Designing a minibinder for an IrrE N-terminal-like domain protein

The target, an IrrE N-terminal-like domain-containing protein from Aeriscardovia aeriphila: MRFMVTANVPTYGLKYKPYDEMENDAIKILRGFEGGKFLKVPQALDVDSFVEFYMNATIDYARLSQDGSILGLSTLAQTSVTVFSEDGSAQSRSYPENTILLDVDIYLHSSSARSRFTFMHECAHLHYHKNLAGAVQYCNKGNQRNRCEVQANCLAAALLMPEPMVHCAFDNELKGK

The starting binder, a 68-residue miniprotein: KDKLDDDDDDRREAYLKKYYKVKKYFQTDKPPKKFSDDKVWDAAMSLADVVFNGGNEDELDELDEAFS

Folding the sequences together gives this model.
Amino acid sequence: MRFMVTANVPTYGLKYKPYDEMENDAIKILRGFEGGKFLKVPQALDVDSFVEFYMNATIDYARLSQDGSILGLSTLAQTSVTVFSEDGSAQSRSYPENTILLDVDIYLHSSSARSRFTFMHECAHLHYHKNLAGAVQYCNKGNQRNRCEVQANCLAAALLMPEPMVHCAFDNELKGK
Amino acid sequence: KDKLDDDDDDRREAYLKKYYKVKKYFQTDKPPKKFSDDKVWDAAMSLADVVFNGGNEDELDELDEAFS
Repeated sequence: MRFMVTANVPTYGLKYKPYDEMENDAIKILRGFEGGKFLKVPQALDVDSFVEFYMNATIDYARLSQDGSILGLSTLAQTSVTVFSEDGSAQSRSYPENTILLDVDIYLHSSSARSRFTFMHECAHLHYHKNLAGAVQYCNKGNQRNRCEVQANCLAAALLMPEPMVHCAFDNELKGK
Repeated sequence: KDKLDDDDDDRREAYLKKYYKVKKYFQTDKPPKKFSDDKVWDAAMSLADVVFNGGNEDELDELDEAFS
């Protein structure tokens, strides 16, 4: 048995969320980060600080599978994770809870903009999906259309581009004040 | 004078139109296929940089291409 977590497997913790609710969730999150400054002055979210200081998440990069089938994972508790060296040998690493592991081969070839979205996508899994099956959430290539992935994409986009601040940014540009 | 005001308004409307295209794409029941559908995702995040950092408008041409 490869992994127990898939988003197409019925889980008792997954809540259906309207898109407006996820936009509001992003506002609540940003209001609670650095005194709400990303809702006061239009500015790009500091993703590195958000992951480290708001999510209390550790980021590491590793080869997560030999066949590239695992794109990322997050830990809900301290646990050991099997990772692979460049030569393909397996090794065990211990990670605290709230760790995001990203597949090194996938993200080494990503643009800066895609890297920022990918980090926020994994943060969204920690925020919405930490109570789904098991101590580890996996993002598998084989089922990228599940409801968990849709929720993660939507929250990530809303955190990076909160609608009120997009309007503020363009209003400020046009008015010059 | 009037030409400059029209250009600013046109630019604002173009940016907002792109923002709402990106927002609707993330909120559709047509989810992203894979990370290999990268043009839409990269262009969407480049829009965030343009909006908040005064970024390079050339990145927005990639967004228009991704949605055409």

The site is mostly helical. The target's F117, M161, V166 and F170 offer hydrophobic surface, with the acidic E163, D171 and E173 nearby, and the binder meets them mainly through its first two helices. Every structure here is a computed model, and every outcome is a prediction drawn from such models, not a measurement. Each candidate applies its swaps to the incumbent, the best binder so far, and is compared with it.

What does Y15F+Y20R do in the first helix? The pair is computed to be unfavorable. In the incumbent, Y15 rests on the target's F170, and Y20 hydrogen-bonds to its E163 and H167. Arginine might seem a good partner for E163, but the candidate has no reliable pose, and either swap could be responsible.

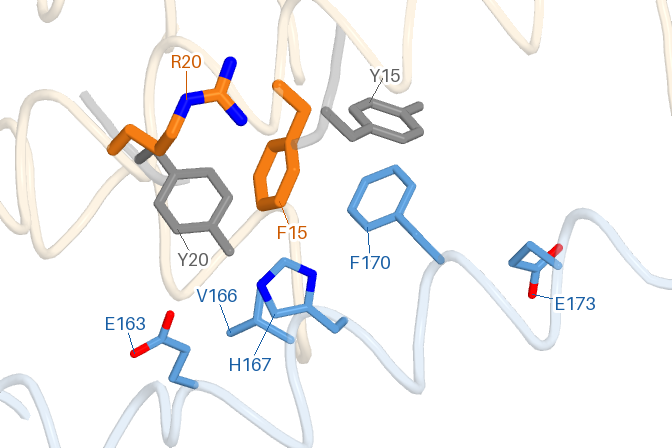
Y15F+Y20R near the target's E163, H167 and F170, with old side chains gray, new ones orange and target residues blue. Dashes in these pictures mark polar contacts in a single prediction; the text goes by what most predictions agree on, which may be fewer bonds.

How does K23N+K33Q fare? It is computed to be unfavorable, with no trustworthy placement. K23, in the first helix, forms a salt bridge with the target's E163, while the loop residue K33 only grazes its R145. Losing the salt bridge to a short, neutral amide is the likelier cause.

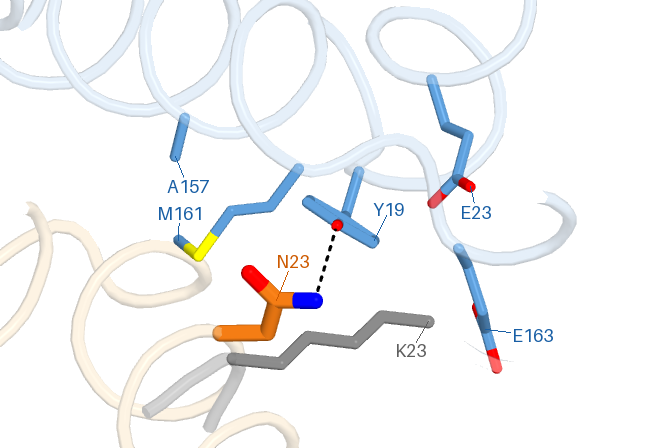
K23N near the target's E23 and E163.

And Y20K+Q27N? The computed effect is unfavorable, and the binder's position becomes uncertain. Lysine lacks the ring that Y20 lays against the target's E163 and H167. Asparagine shortens Q27, which lies on the target's Y19 at the end of the first helix. Either change may matter.

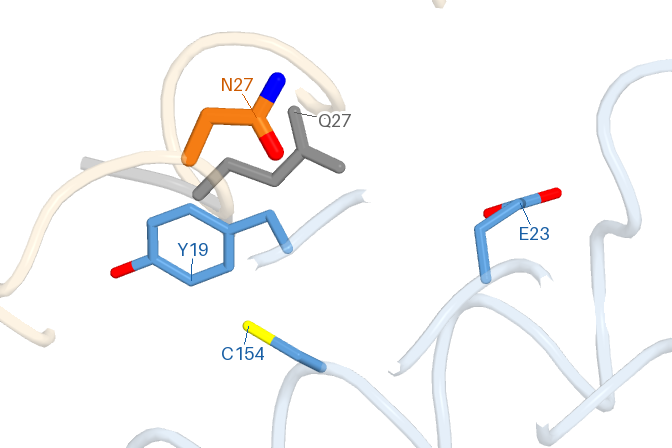
Q27N beside the target's Y19, E23 and C154.

What happens with A48F in the second helix? It is computed to be about neutral, so the incumbent stays. Alanine touches the target's M161, and phenylalanine also reaches its A44, R116 and L160. The binder's L47 loses M161, however, which may cancel the gain.

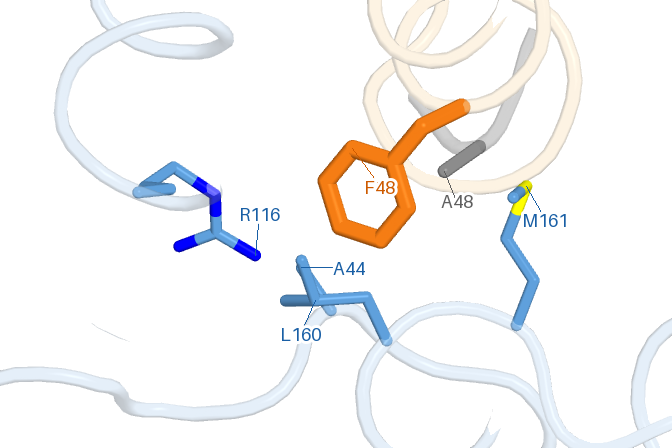
A48F among the target's A44, R116, L160 and M161.

What about D8R, early in the first helix? This swap is computed to be favorable and is carried forward. Aspartate hardly reaches the target's L174, whereas arginine packs against it. The long hydrocarbon stem of arginine probably suits leucine, and no new salt bridge appears.

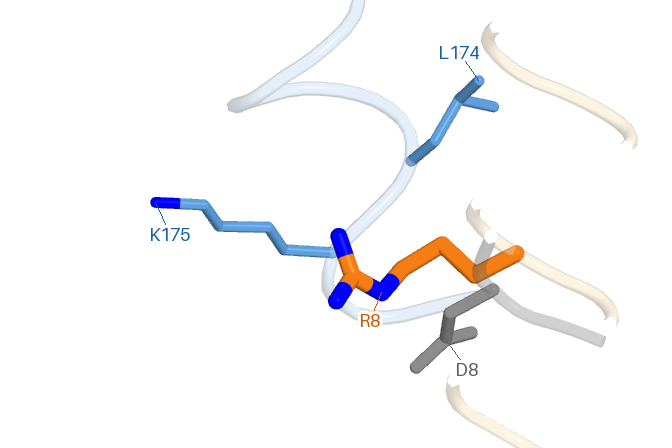
D8R beside the target's L174 and K175.

Where does A44E, in the binder's second helix, lead? The result is computed to be unfavorable. Alanine only brushes the target's M161, while glutamate presses against its F117, A157 and M161, and the binder's R8 loses L174. Placing a charge among hydrophobic residues probably costs more than the added contact returns.

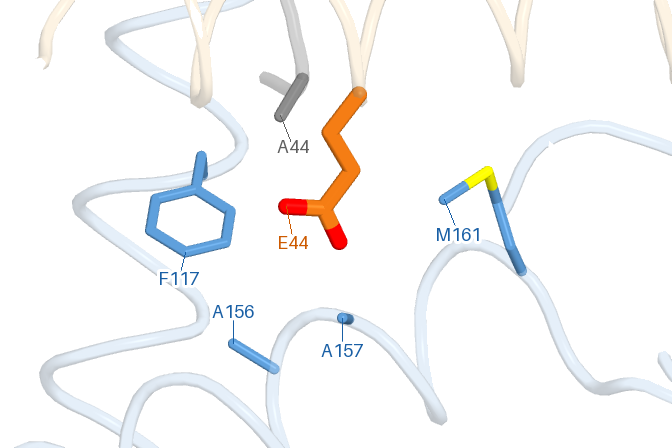
A44E facing the target's F117, A157 and M161.

What comes of D37E+F52D, both in the second helix? The pair is computed to be favorable and becomes the incumbent. Position 37 has no lasting target contact either way. F52 packs broadly, on the target's P42, M161 and V166 among others. D52 instead forms a salt bridge with the target's R116 and a backbone hydrogen bond with its A44.

The binder shifts: its V50 gains the target's F170, its Y25 and T28 make backbone hydrogen bonds to R145, and its Y19 leaves M161. F52D is the likelier driver, though it is not tested alone.

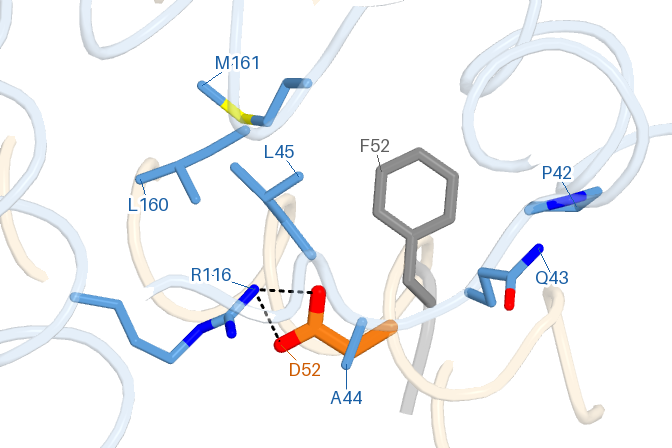
F52D near the target's P42, A44, R116 and M161.

How does the neighboring V51L fare? It is computed to be strongly unfavorable, leaving no dependable pose. Valine sits against the target's P42 and V166 while its backbone hydrogen-bonds with Q43. Leucine is only one carbon larger, which suggests a tight fit.

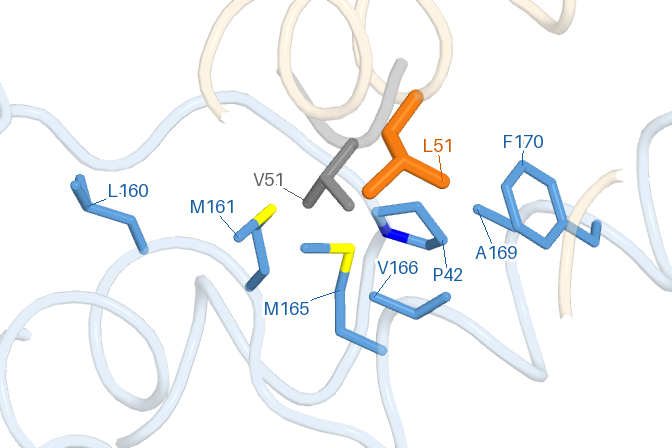
V51L near the target's P42, M165 and V166.

What does R12A+T28G bring? The computed outcome is strongly unfavorable, with no convincing complex. Alanine cannot supply the salt bridge from R12, in the first helix, to the target's D171, or its packing on L174. Glycine loosens the loop where T28 bonds through the backbone to R145. This candidate alone cannot separate the two.

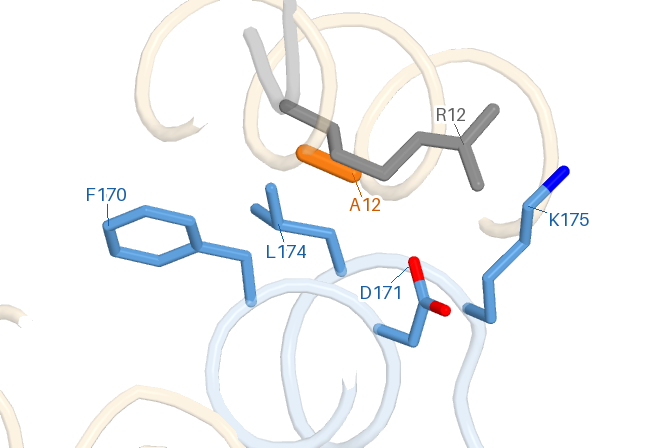
R12A near the target's D171 and L174, with the variant laid onto the incumbent's pose.

And K3E+T28G? This pair is computed to be favorable, and both swaps stay. Position 3 makes no steady target contact before or after. G28 skims the target's Y19 and V150, and the bonds from binder positions 25 and 28 to R145 disappear, so the contacts do not explain the gain. Since glycine is tolerated here, R12A probably caused the previous setback.

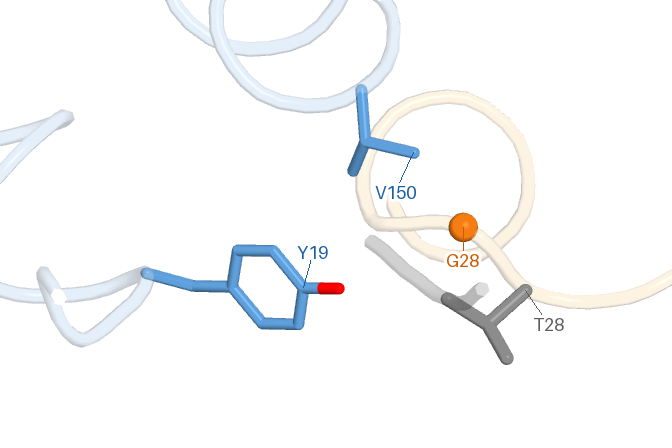
T28G near the target's Y19 and V150.

What follows from W41F+G55I? It is computed to be strongly unfavorable. In the second helix, F41 keeps tryptophan's contact with the target's F117 and adds R114. In the following loop, I55 packs on F170 and E173, where glycine made only glancing contacts. Yet the binder's A44, M45 and V51 lose the target's F117, R114 and M165 respectively. Either swap may disturb the seating of the helix.

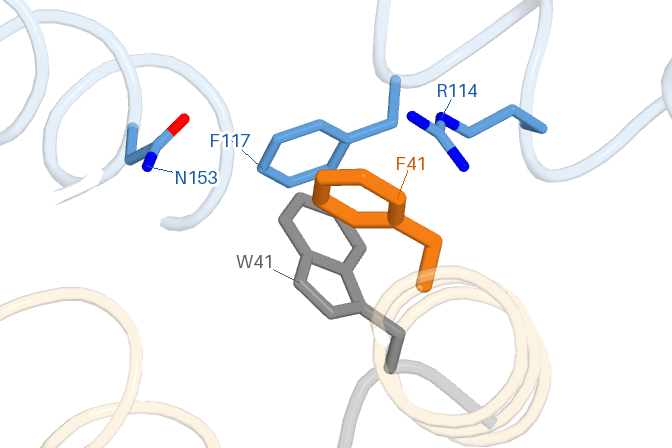
W41F beside the target's R114, F117 and N153.

What about Q27K alone? The swap is computed to be strongly unfavorable, and no pose is reliable. Glutamine lies on the target's Y19, makes a backbone hydrogen bond to it and also hydrogen-bonds to its E23. Lysine could in principle pair with that acid, so the amide's shape and bonding seem to matter more than opposite charge.

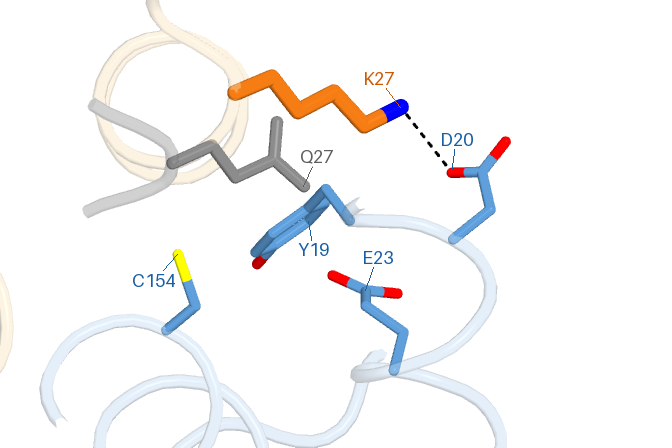
Q27K near the target's Y19, D20 and E23.

How does the binder take Y19R+L47Y? The pair is computed to be strongly unfavorable, with no settled placement. The binder's Y19 covers the target's E163 and V166, and L47 rests on its M161. One swap puts charge beside a valine and the other enlarges a packed side chain, so either could spoil the fit.

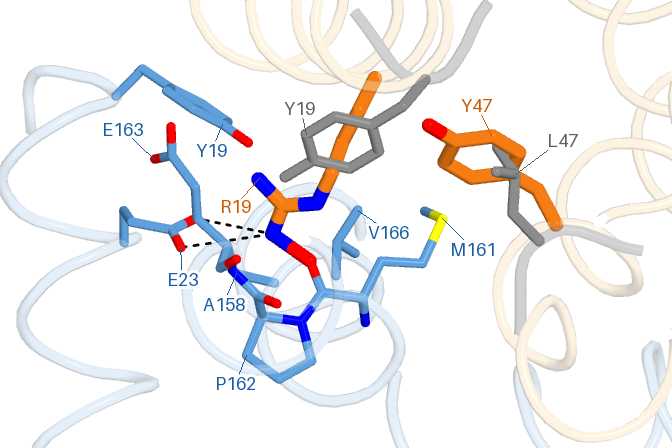
Y19R+L47Y near the target's M161, E163 and V166.

What of Y20Q+V51I? Its computed effect is strongly unfavorable, and the pose is uncertain. Glutamine can hydrogen-bond, but lacks the ring Y20 presents to the target's E163. Isoleucine adds a carbon where V51 meets the target's P42, M165 and V166. Crowding would fit the leucine result, although both swaps may contribute.

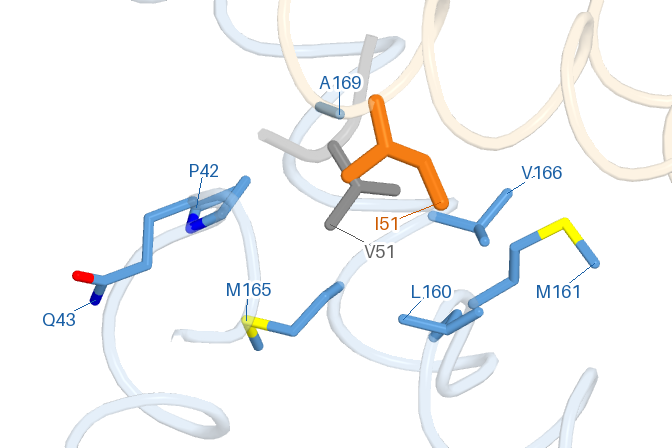
V51I among the target's P42, M165 and V166.

What does A48F do on the present incumbent? Here it is computed to be strongly unfavorable. Phenylalanine extends from the target's M161 to its A113, F117 and L160. The binder's Y19 and F26 gain M161, while its A44 loses F117. The swap was neutral earlier, so the intervening changes may have left less room for a ring.

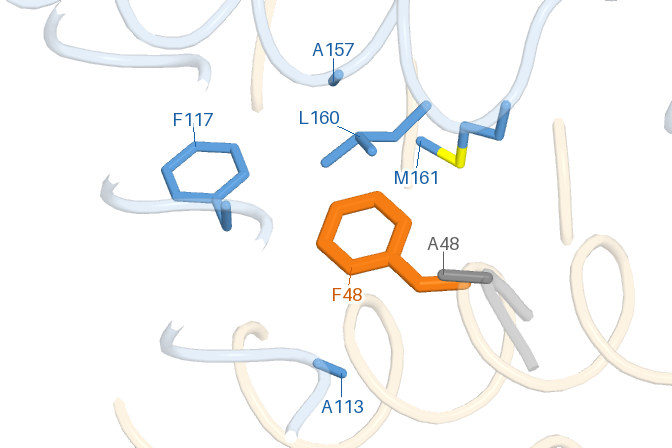
A48F among the target's A113, F117, L160 and M161.

Where does Y20F+G55F lead? It is computed to be strongly unfavorable, without a credible pose. F20 keeps the ring but lacks the hydroxyl for bonding to the target's E163 and H167. F55 adds bulk to a loop close to its A169 and E173. Both positions have featured in earlier setbacks, and neither is isolated.

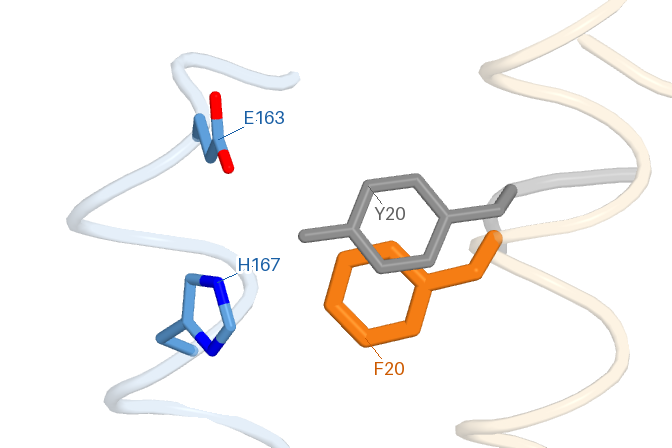
Y20F beside the target's E163 and H167.

And V51F? The computed result is strongly unfavorable. The ring keeps the target's M165 and V166 and reaches A169 and F170, but gives up P42 and the backbone bond to Q43. The binder shifts, its D52 loses the backbone bond to the target's A44, and its L60 leaves F170 and E173. Extra bulk again seems to unseat this region.

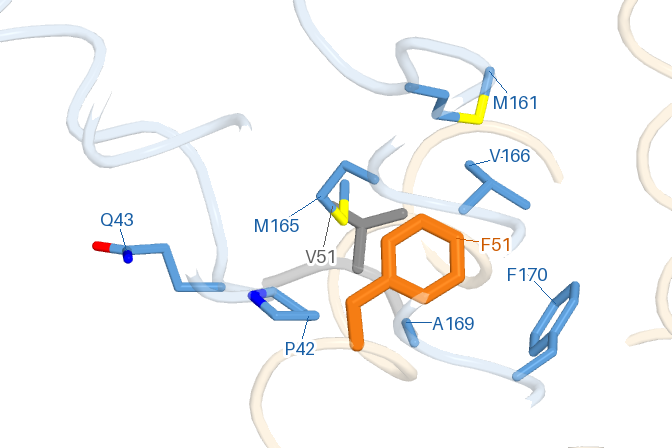
V51F near the target's M165, V166, A169 and F170.

What does L16M do in the first helix? It is computed to be favorable and is kept. Methionine packs on the target's H167 and F170, just as leucine does. The binder's R12 trades packing on L174 for H167 and D171, and its F26 gains a backbone hydrogen bond with the target's C154. A flexible, unbranched side chain may let the helix settle more closely.

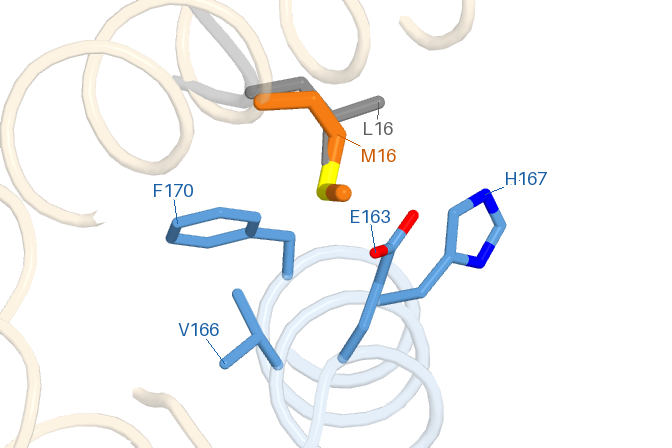
L16M against the target's H167 and F170.

The best design overall carries K3E+D8R+L16M+T28G+D37E+F52D. It is computed to be far more favorable than the start, and its interface is modeled with confidence.

Its sequence: KDELDDDRDDRREAYMKKYYKVKKYFQGDKPPKKFSEDKVWDAAMSLADVVDNGGNEDELDELDEAFS

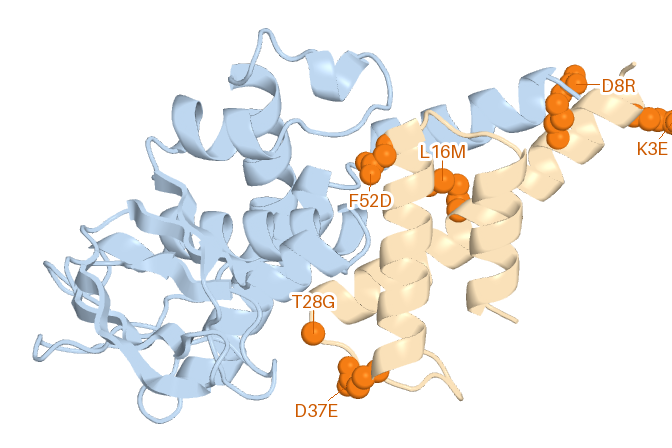
The final complex, with the target pale blue, the binder pale orange and side chains that differ from the start as orange spheres.

What does this target want from a binder? The predictions favor hydrophobic cover for its F170 and L174, supplied by the binder's Y15, M16, V50, L60 and L63 and by arginines at 8 and 11. They favor F26, W41 and A44 against the target's F117, and L47 and A48 against its M161. Around these patches, they favor matched polar partners: the binder's R12 with the target's D171, Y20 and K23 with E163, Q27 with Y19 and E23, and D52 with R116. The evidence for 12, 20, 23 and 52 comes only from paired swaps.

The predictions argue against anything larger than valine at binder position 51, a ring at 48, an acid at 44 and lysine at 27. Less certainly, they argue against replacing Y20 or adding bulk at G55. On this surface, a side chain that touches more of the target often does so at the expense of its neighbors.